Designing a minibinder against phosphoglycolate phosphatase

Our target is phosphoglycolate phosphatase from Spirochaetota: MKNGFYFDIDGTLLSTKGAGGRSFKKAVLSLFQRIPDWSSIAMAGQLDPGIFRQILLKLNETYTDSLWENFQTLYLDFLAEESQKTASEWIVFEGVREVLENLRNNQIPIFLLTGNIQKGAFIKLETLSLAHYFDWENSVFGDDGKEKREELAVILKLKNKDSLHPVIIGDTPDDIKVGKLSGGISIAVSTGLHTHEALQKHAPDYLIKTLEDFPFTVF

We start from this 88-residue minibinder: MSDRERERERERERRKEQRREEFLTFVGLMFLVFGSKLKSKLEKALERGASFEELERIAEKLGEEMEKLLLEDIRRFRERMEAIEREG

The two are predicted to dock like this:
């Protein structure tokens, strides 16, 4: 059985050093002229539409498709602006380019599995010249789901027409859970906000500090 | 039976239980995702004034996708359970 490698973005491949979060917050302020208590909003490991729904609940606003579309437009405009102004602060984590280049050179399928909406994922990855590694049509994005990251395990299986064995690489307990639910392999990296100990509790198949330690010989 | 054999047997049973929980959780998630997809597709079709034949085609196509996914997951669940038995 051939493997397919699914990477999360934030905390796994790259850090926007707060640009993503600032863009989200600017879009909320622009759309509503008020803000929630940001400490009450869970962001790490969540889907963008799930974060948006949390914000609506805290602001006592009713979800509509039109409101979500307006938010996305504002968010993407602010994210593009942030990328132009702060890209020099953004980083690609150690080992990321080497792993992606190795997989590509061996013609191994590379996908995204991310809470980002697709257009946001593109802005982030293109800013750091990473977008070209990935099969965008068969990747899994936050806008494929409605609220919870676990939904992406089902979406992954639906898009997996070649019946590839999923290998899920991410930095959150939610990524580990998606790996388990998809029947695949979970590789947890400690480059995000969660400590080694926090990730270990969720029993990933592999727990590594950075992609420098990617277990090529296992695959 | 030695203490090591007893521990191996307990670990095998723990792995089987974990696989059962994962499988059942996935089945529940599958119905949630497909329910949401069906509702969304039917809403959009009704807004367009779609025929009853189009509504039927939407439901049939989605039902086929769900059935295929479920049967594949059952097959994979069986394979993983059998692998645990062989490792013991």
């Amino acid at each position: 059985m051939k493997n397919g490698f699914y990477f999360d973005i934030d905390g796994t491949l790259l850090s926007t050093k707060g640009a993503g979060g600032r863009s989200f917050k600017k879009a909320v302020l622009s759309l509503f002229q008020r803000i929630p208590d940001w400490s009450s909003i869970a962001m790490a490991g969540q889907l963008d539409p799930g974060i948006f729904r949390q914000i609506l609940l805290k602001l006592n606003e009713t979800y509509t498709d039109s409101l979500w579309e307006n938010f996305q437009t504002l968010y993407l405009d602010f994210l593009a602006e942030e990328s132009q102004k702060t890209a020099s602060e953004w980083i690609v984590f150690e080992g990321v380019r080497e792993v992606l280049e190795n997989l590509r050179n061996n013609q191994i399928p590379i996908f995204l599995l991310t809470g980002n909406i697709q257009k946001g994922a593109f802005i982030k990855l293109e800013t750091l010249s990473l977008a070209h590694y990935f099969d965008w049509e068969n990747s899994v994005f936050g806008d494929d789901g409605k609220e919870k990251r676990e939904e992406l395990a089902v979406i992954l299986k639906l898009k997996n027409k070649d019946s590839l064995h999923p290998v899920i690489i991410g930095d959150t307990p939610d990524d580990i859970k998606v790996g388990k639910l998809s029947g695949g392999i979970s590789i947890a990296v400690s480059t995000g906000l969660h400590t080694h100990e926090a990730l270990q509790k969720h029993a990933p198949d592999y727990l590594i500090k950075t992609l420098e330690d990617f277990p090529f010989t296992v695959f | 039976m030695s203490d090591r054999e007893r521990e191996r047997e307990r670990e095998r049973e723990r792995r089987k239980e974990q696989r059962r929980e994962e499988f059942l959780t996935f089945v529940g998630l599958m119905f949630l995702v497909f329910g949401s997809k069906l509702k969304s597709k039917l809403e959009k079709a009704l807004e367009r004034g779609a025929s009853f034949e189009e509504l039927e085609r939407i439901a049939e196509k989605l039902g086929e996708e769900m059935e295929k996914l479920l049967l594949e997951d059952i097959r994979r669940f069986r394979e993983r359970m059998e692998a645990i038995e062989r490792e013991g």

Every structure here is computed, and every effect comes from comparing predicted interfaces, with nothing measured.

Let's begin with F26L, in the binder's first helix. The change seems to hurt predicted binding. F26 lies against the target's A153, V154 and K157, while leucine keeps only K157. The smaller side chain probably cannot cover the surface that the ring does, so we keep phenylalanine.

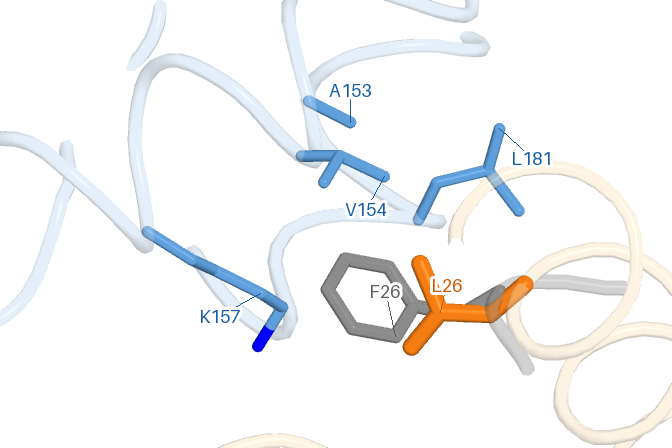
F26L, with the old side chain in gray, the new one in orange, and target residues A153, V154, K157 and L181 in blue. Throughout, dashed lines are the polar contacts of just the one model drawn; some don't hold up in repeat predictions, and the text doesn't count them.

Further along that helix, here's the takeaway for S40D: predicted binding improves. Serine has no consistent partner, whereas aspartate forms a salt bridge with the target's K146, and the binder's K37 also settles against target L158. The new charge pair is the likely reason, and this becomes the best design so far.

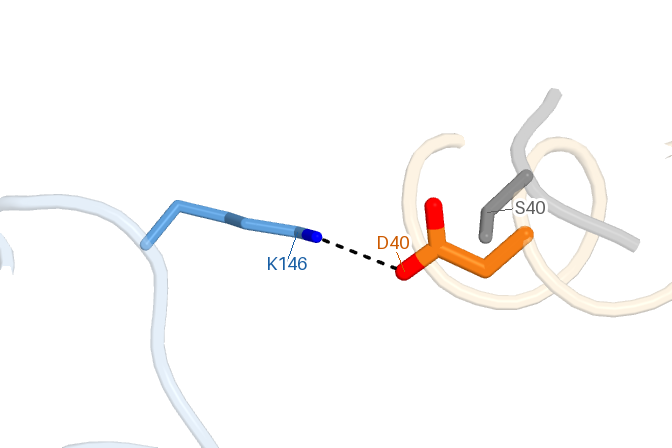
S40D, shown with the target's K146.

Here's my read on K37M, a turn away: probably a gain in modelled affinity. Both side chains touch the target's L158, so the partner is unchanged. Methionine is flexible like lysine but uncharged, which presumably makes it a better neighbor for leucine. We carry M37 forward with D40.

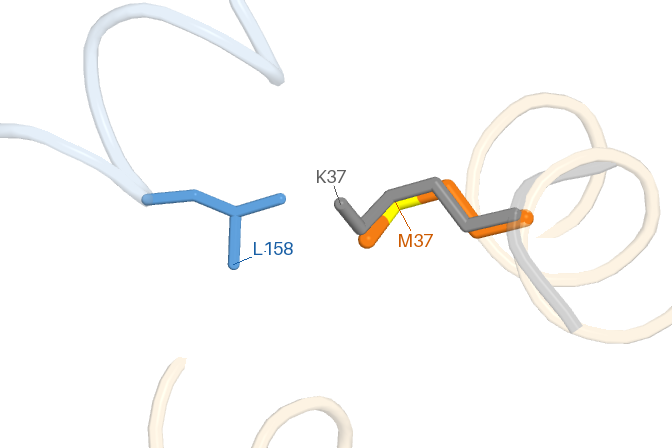
K37M beside the target's L158.

The next variant combines L69E, R76I and R80K in the second helix. Together they seem to hurt predicted binding badly. L69 rests on the target's K157 and L158, and glutamate retains only L158. I76 removes a positive charge near target K157 but hardly reaches that residue, and K80 only grazes target G183, where arginine sat snugly. Elsewhere, binder L32 and S36 meet target E151 and K146, and binder E43 nears the similarly charged target D65. Putting a charge against leucine may be costly, but we cannot single out one substitution, and we keep none.

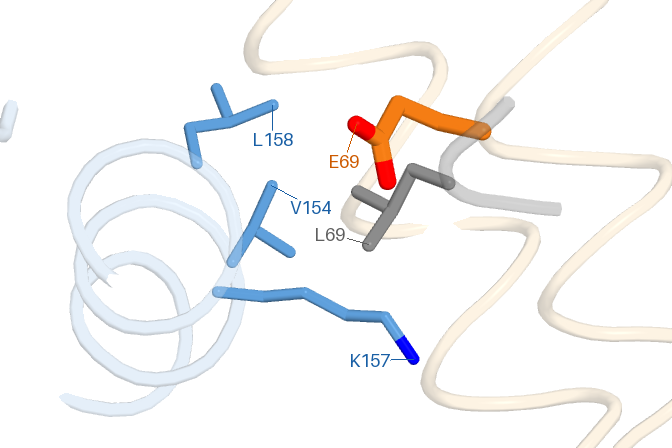
L69E with target residues V154, K157 and L158.

Back in the first helix, here's the takeaway for F34N: computed binding deteriorates. F34 leans on the target's L158, while the small, polar asparagine finds no lasting contact. Binder V33 picks up target I155, but apparently that does not replace the lost hydrophobic packing. F34 stays.

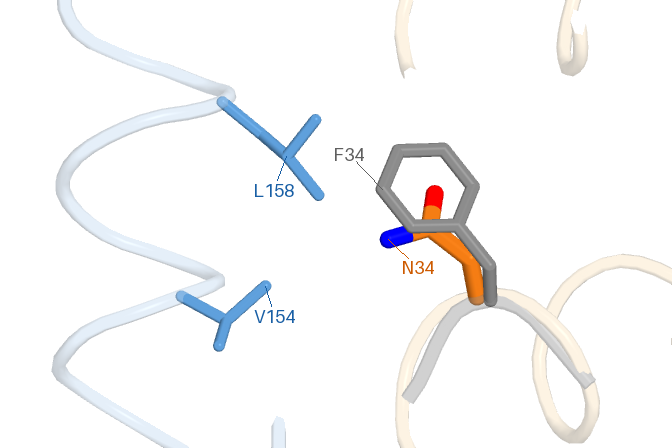
F34N with the target's V154 and L158.

Here's my read on E22Q, F26M and L29V together: probably no real difference in predicted affinity. Along the first helix, Q22 only brushes the target's K180 and L181, where glutamate rested on K180. M26 keeps the ring's target partners, here A153, V154, K157 and L181, and V29 holds target E150 while adding V154. Methionine may have the reach that leucine lacked at position 26, although the substitutions could also offset one another. We leave them behind.

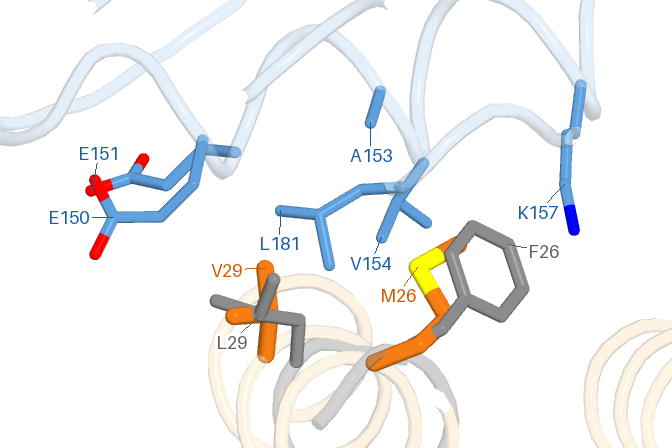
F26M and L29V among target residues E150, E151, A153, V154, K157 and L181.

The D73E change, in the second helix, seems to do nothing to predicted binding. Aspartate already forms a salt bridge with the target's K157, and the longer glutamate keeps it while also lying against that lysine. Binder M30, V33 and S36 gain contacts too, yet none of this shows in the outcome. The best design so far is unchanged.

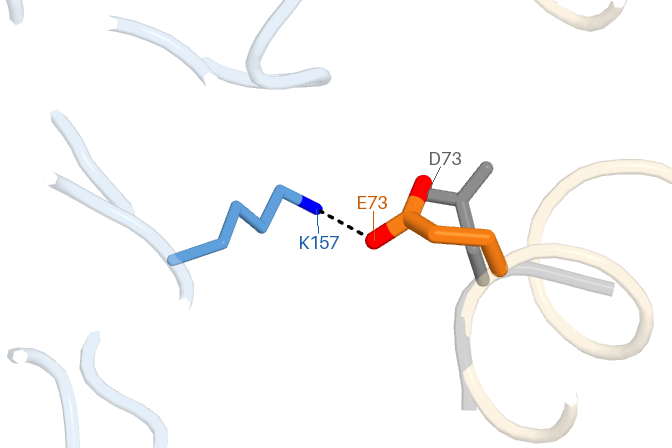
D73E alongside the target's K157.

Here's the takeaway for E22Y, in the first helix: modelled binding holds steady. Glutamate touches the target's K180, and tyrosine extends to L181 as well. Covering more of this patch appears to count for little, and the variant is set aside.

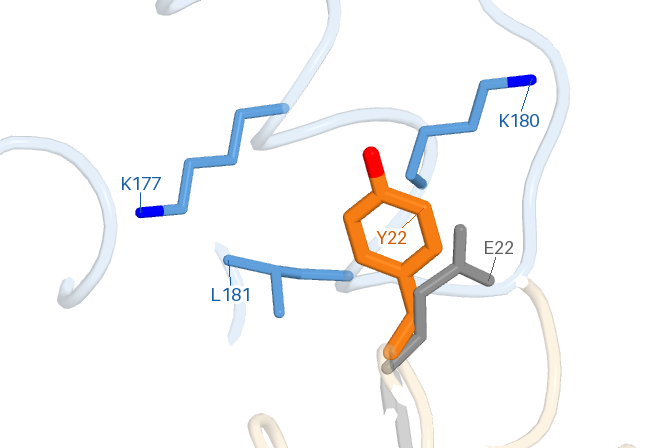
E22Y with target residues K177, K180 and L181.

My read on E43R, at the far end of that helix, is probably no real difference in expected affinity. Glutamate has no stable contact, while arginine makes a salt bridge with the target's D65, and binder M30 closes on target V154. An exposed charge pair may barely repay the cost of displacing water. We stay with E43.

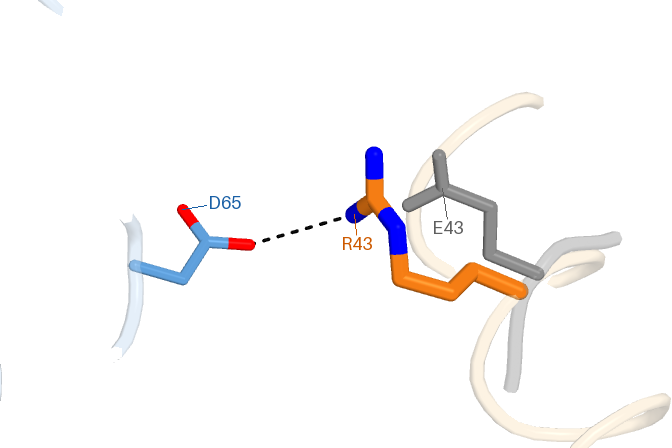
E43R and the target's D65.

The V33A change seems to hurt a great deal in the prediction. From the first helix, V33 fits against the target's E151 and V154, and alanine reaches only V154. The size of the loss suggests that valine's branches fill an important space in the middle of the interface. We keep valine.

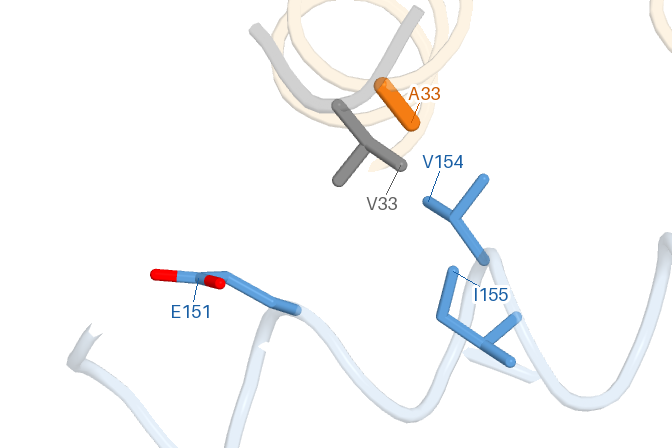
V33A with target residues E151, V154 and I155.

Here's the takeaway for F34P, D73L and R76S combined: predicted binding deteriorates sharply. Position 34 trades the target's L158 for V154. In the second helix, L73 loses the salt bridge to target K157, and S76 removes a like charge near that lysine without finding a partner. Binder V33 and M37 gain target I155, and binder S36 gains target K146. Proline may distort the first helix, and the missing bridge may add to the damage, but this variant cannot separate those effects. All three are dropped.

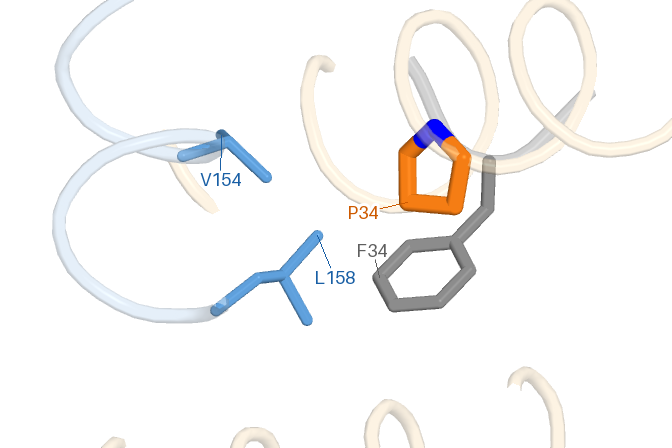
F34P beside the target's V154 and L158.

Here's my read on E22W: probably no real difference in computed affinity. Where glutamate meets only the target's K180, tryptophan spreads over K177, K180 and L181, and binder L29 and F34 add contacts of their own. As with tyrosine, a larger footprint here does not seem enough by itself, so we do not adopt it.

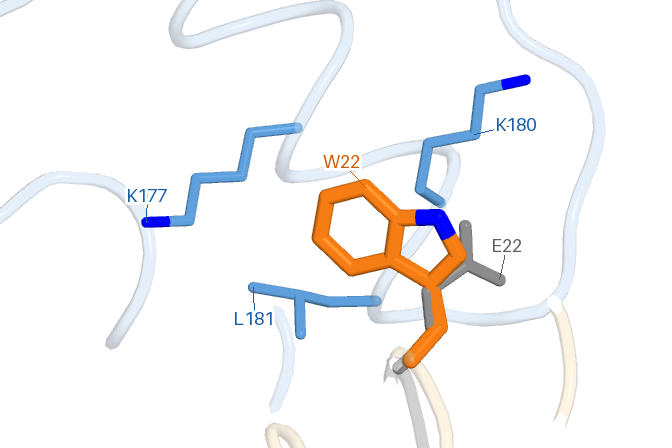
E22W with the target's K177, K180 and L181.

The M30H change, also in the first helix, seems to hurt predicted binding severely. Methionine only skims the target's V154, while histidine presses against it, and binder S36 gains target K146. The contacts alone do not explain the loss. Perhaps a rigid, polar ring is poorly suited to this hydrophobic spot. M30 remains.

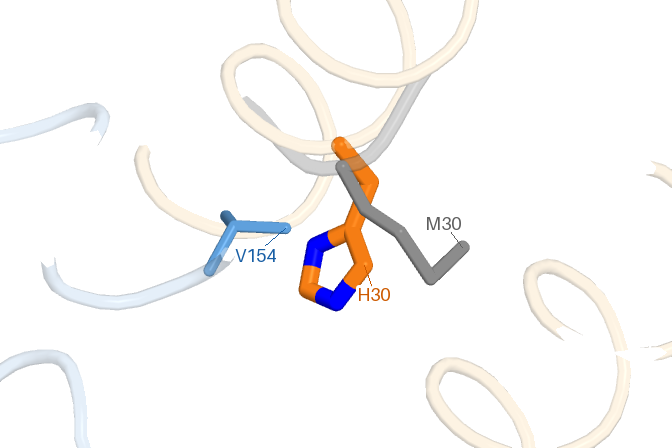
M30H next to the target's V154.

Here's the takeaway for L32K with S36D, a turn apart on the first helix: modelled binding improves. L32 has no regular partner, whereas lysine forms a salt bridge with the target's E151. S36 scarcely reaches target K146, while aspartate lies against it, though also near the negative E151. Binder M30 moves onto target V154 as well. Better charge matching plausibly explains the gain, but neither substitution is tested alone. Both join the best design so far.

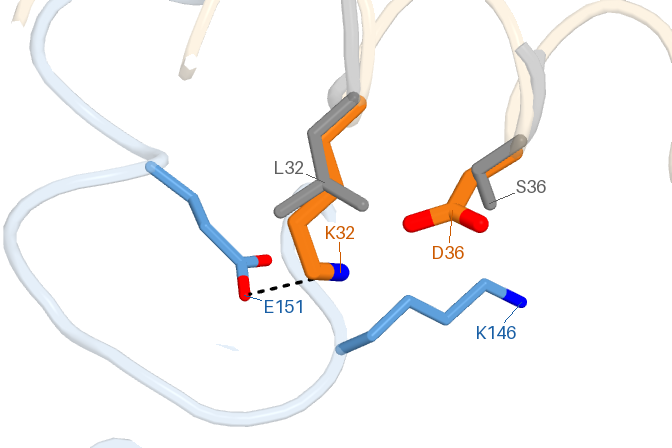
S36D and L32K with target residues K146 and E151.

Here's my read on E22Y, M66F and D73E together: probably a gain in predicted affinity. Y22 rests on the target's K180, where glutamate now only brushes K180 and L181. E73 preserves the salt bridge to target K157, and binder K32 adds packing against target E151. Position 66, in the second helix, has no consistent target contact before or after. E22Y and D73E were each neutral alone, but in an earlier background, so we cannot simply credit M66F. It might alter the binder's internal packing, or the substitutions might cooperate; the contacts do not settle it. We keep all three.

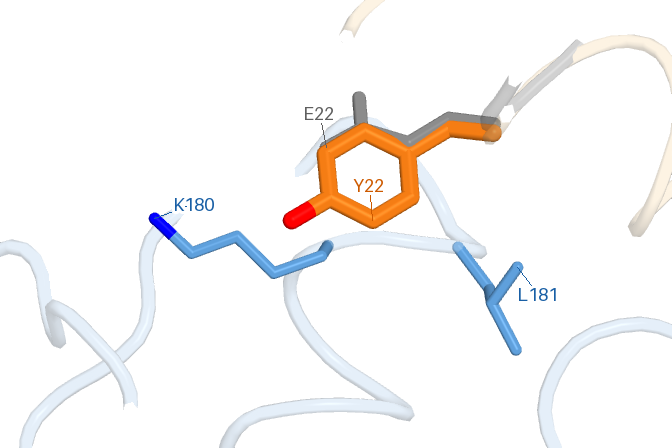
E22Y beside the target's K180 and L181.

That variant is the best overall, carrying E22Y, L32K, S36D, K37M, S40D, M66F and D73E. It is predicted to bind far better than the starting design, with a confidently modelled interface. Here is its sequence: MSDRERERERERERRKEQRREYFLTFVGLMFKVFGDMLKDKLEKALERGASFEELERIAEKLGEEFEKLLLEEIRRFRERMEAIEREG

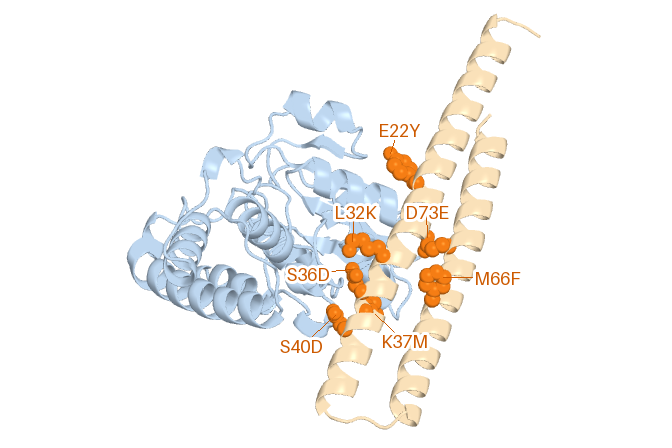
The whole final complex, with the target in pale blue, the binder in pale orange, and side chains that differ from the start as orange spheres.

So what does this target want from a binder? The predictions favor a helix that lays hydrophobic side chains over the target's A153, V154, I155 and L158. On the binder, that means a far-reaching nonpolar residue such as phenylalanine at 26, methionine at 30 and 37, valine at 33 and phenylalanine at 34. Around that core they favor complementary charges, with binder D40 facing target K146, and the K32 and D36 pair facing target E151 and K146. The favored second helix offers L69 to target K157 and L158, and an acid at 73 to K157, though those features were only removed alongside other substitutions.

The predictions argue against leucine at binder position 26, alanine at 33, histidine at 30, and asparagine or, probably, proline at 34. Extra bulk at 22 or a salt bridge from 43 brings no expected gain alone, although Y22 is favored in company with F66 and E73. Above all, they favor keeping the hydrophobic center filled and matching the charges right beside it.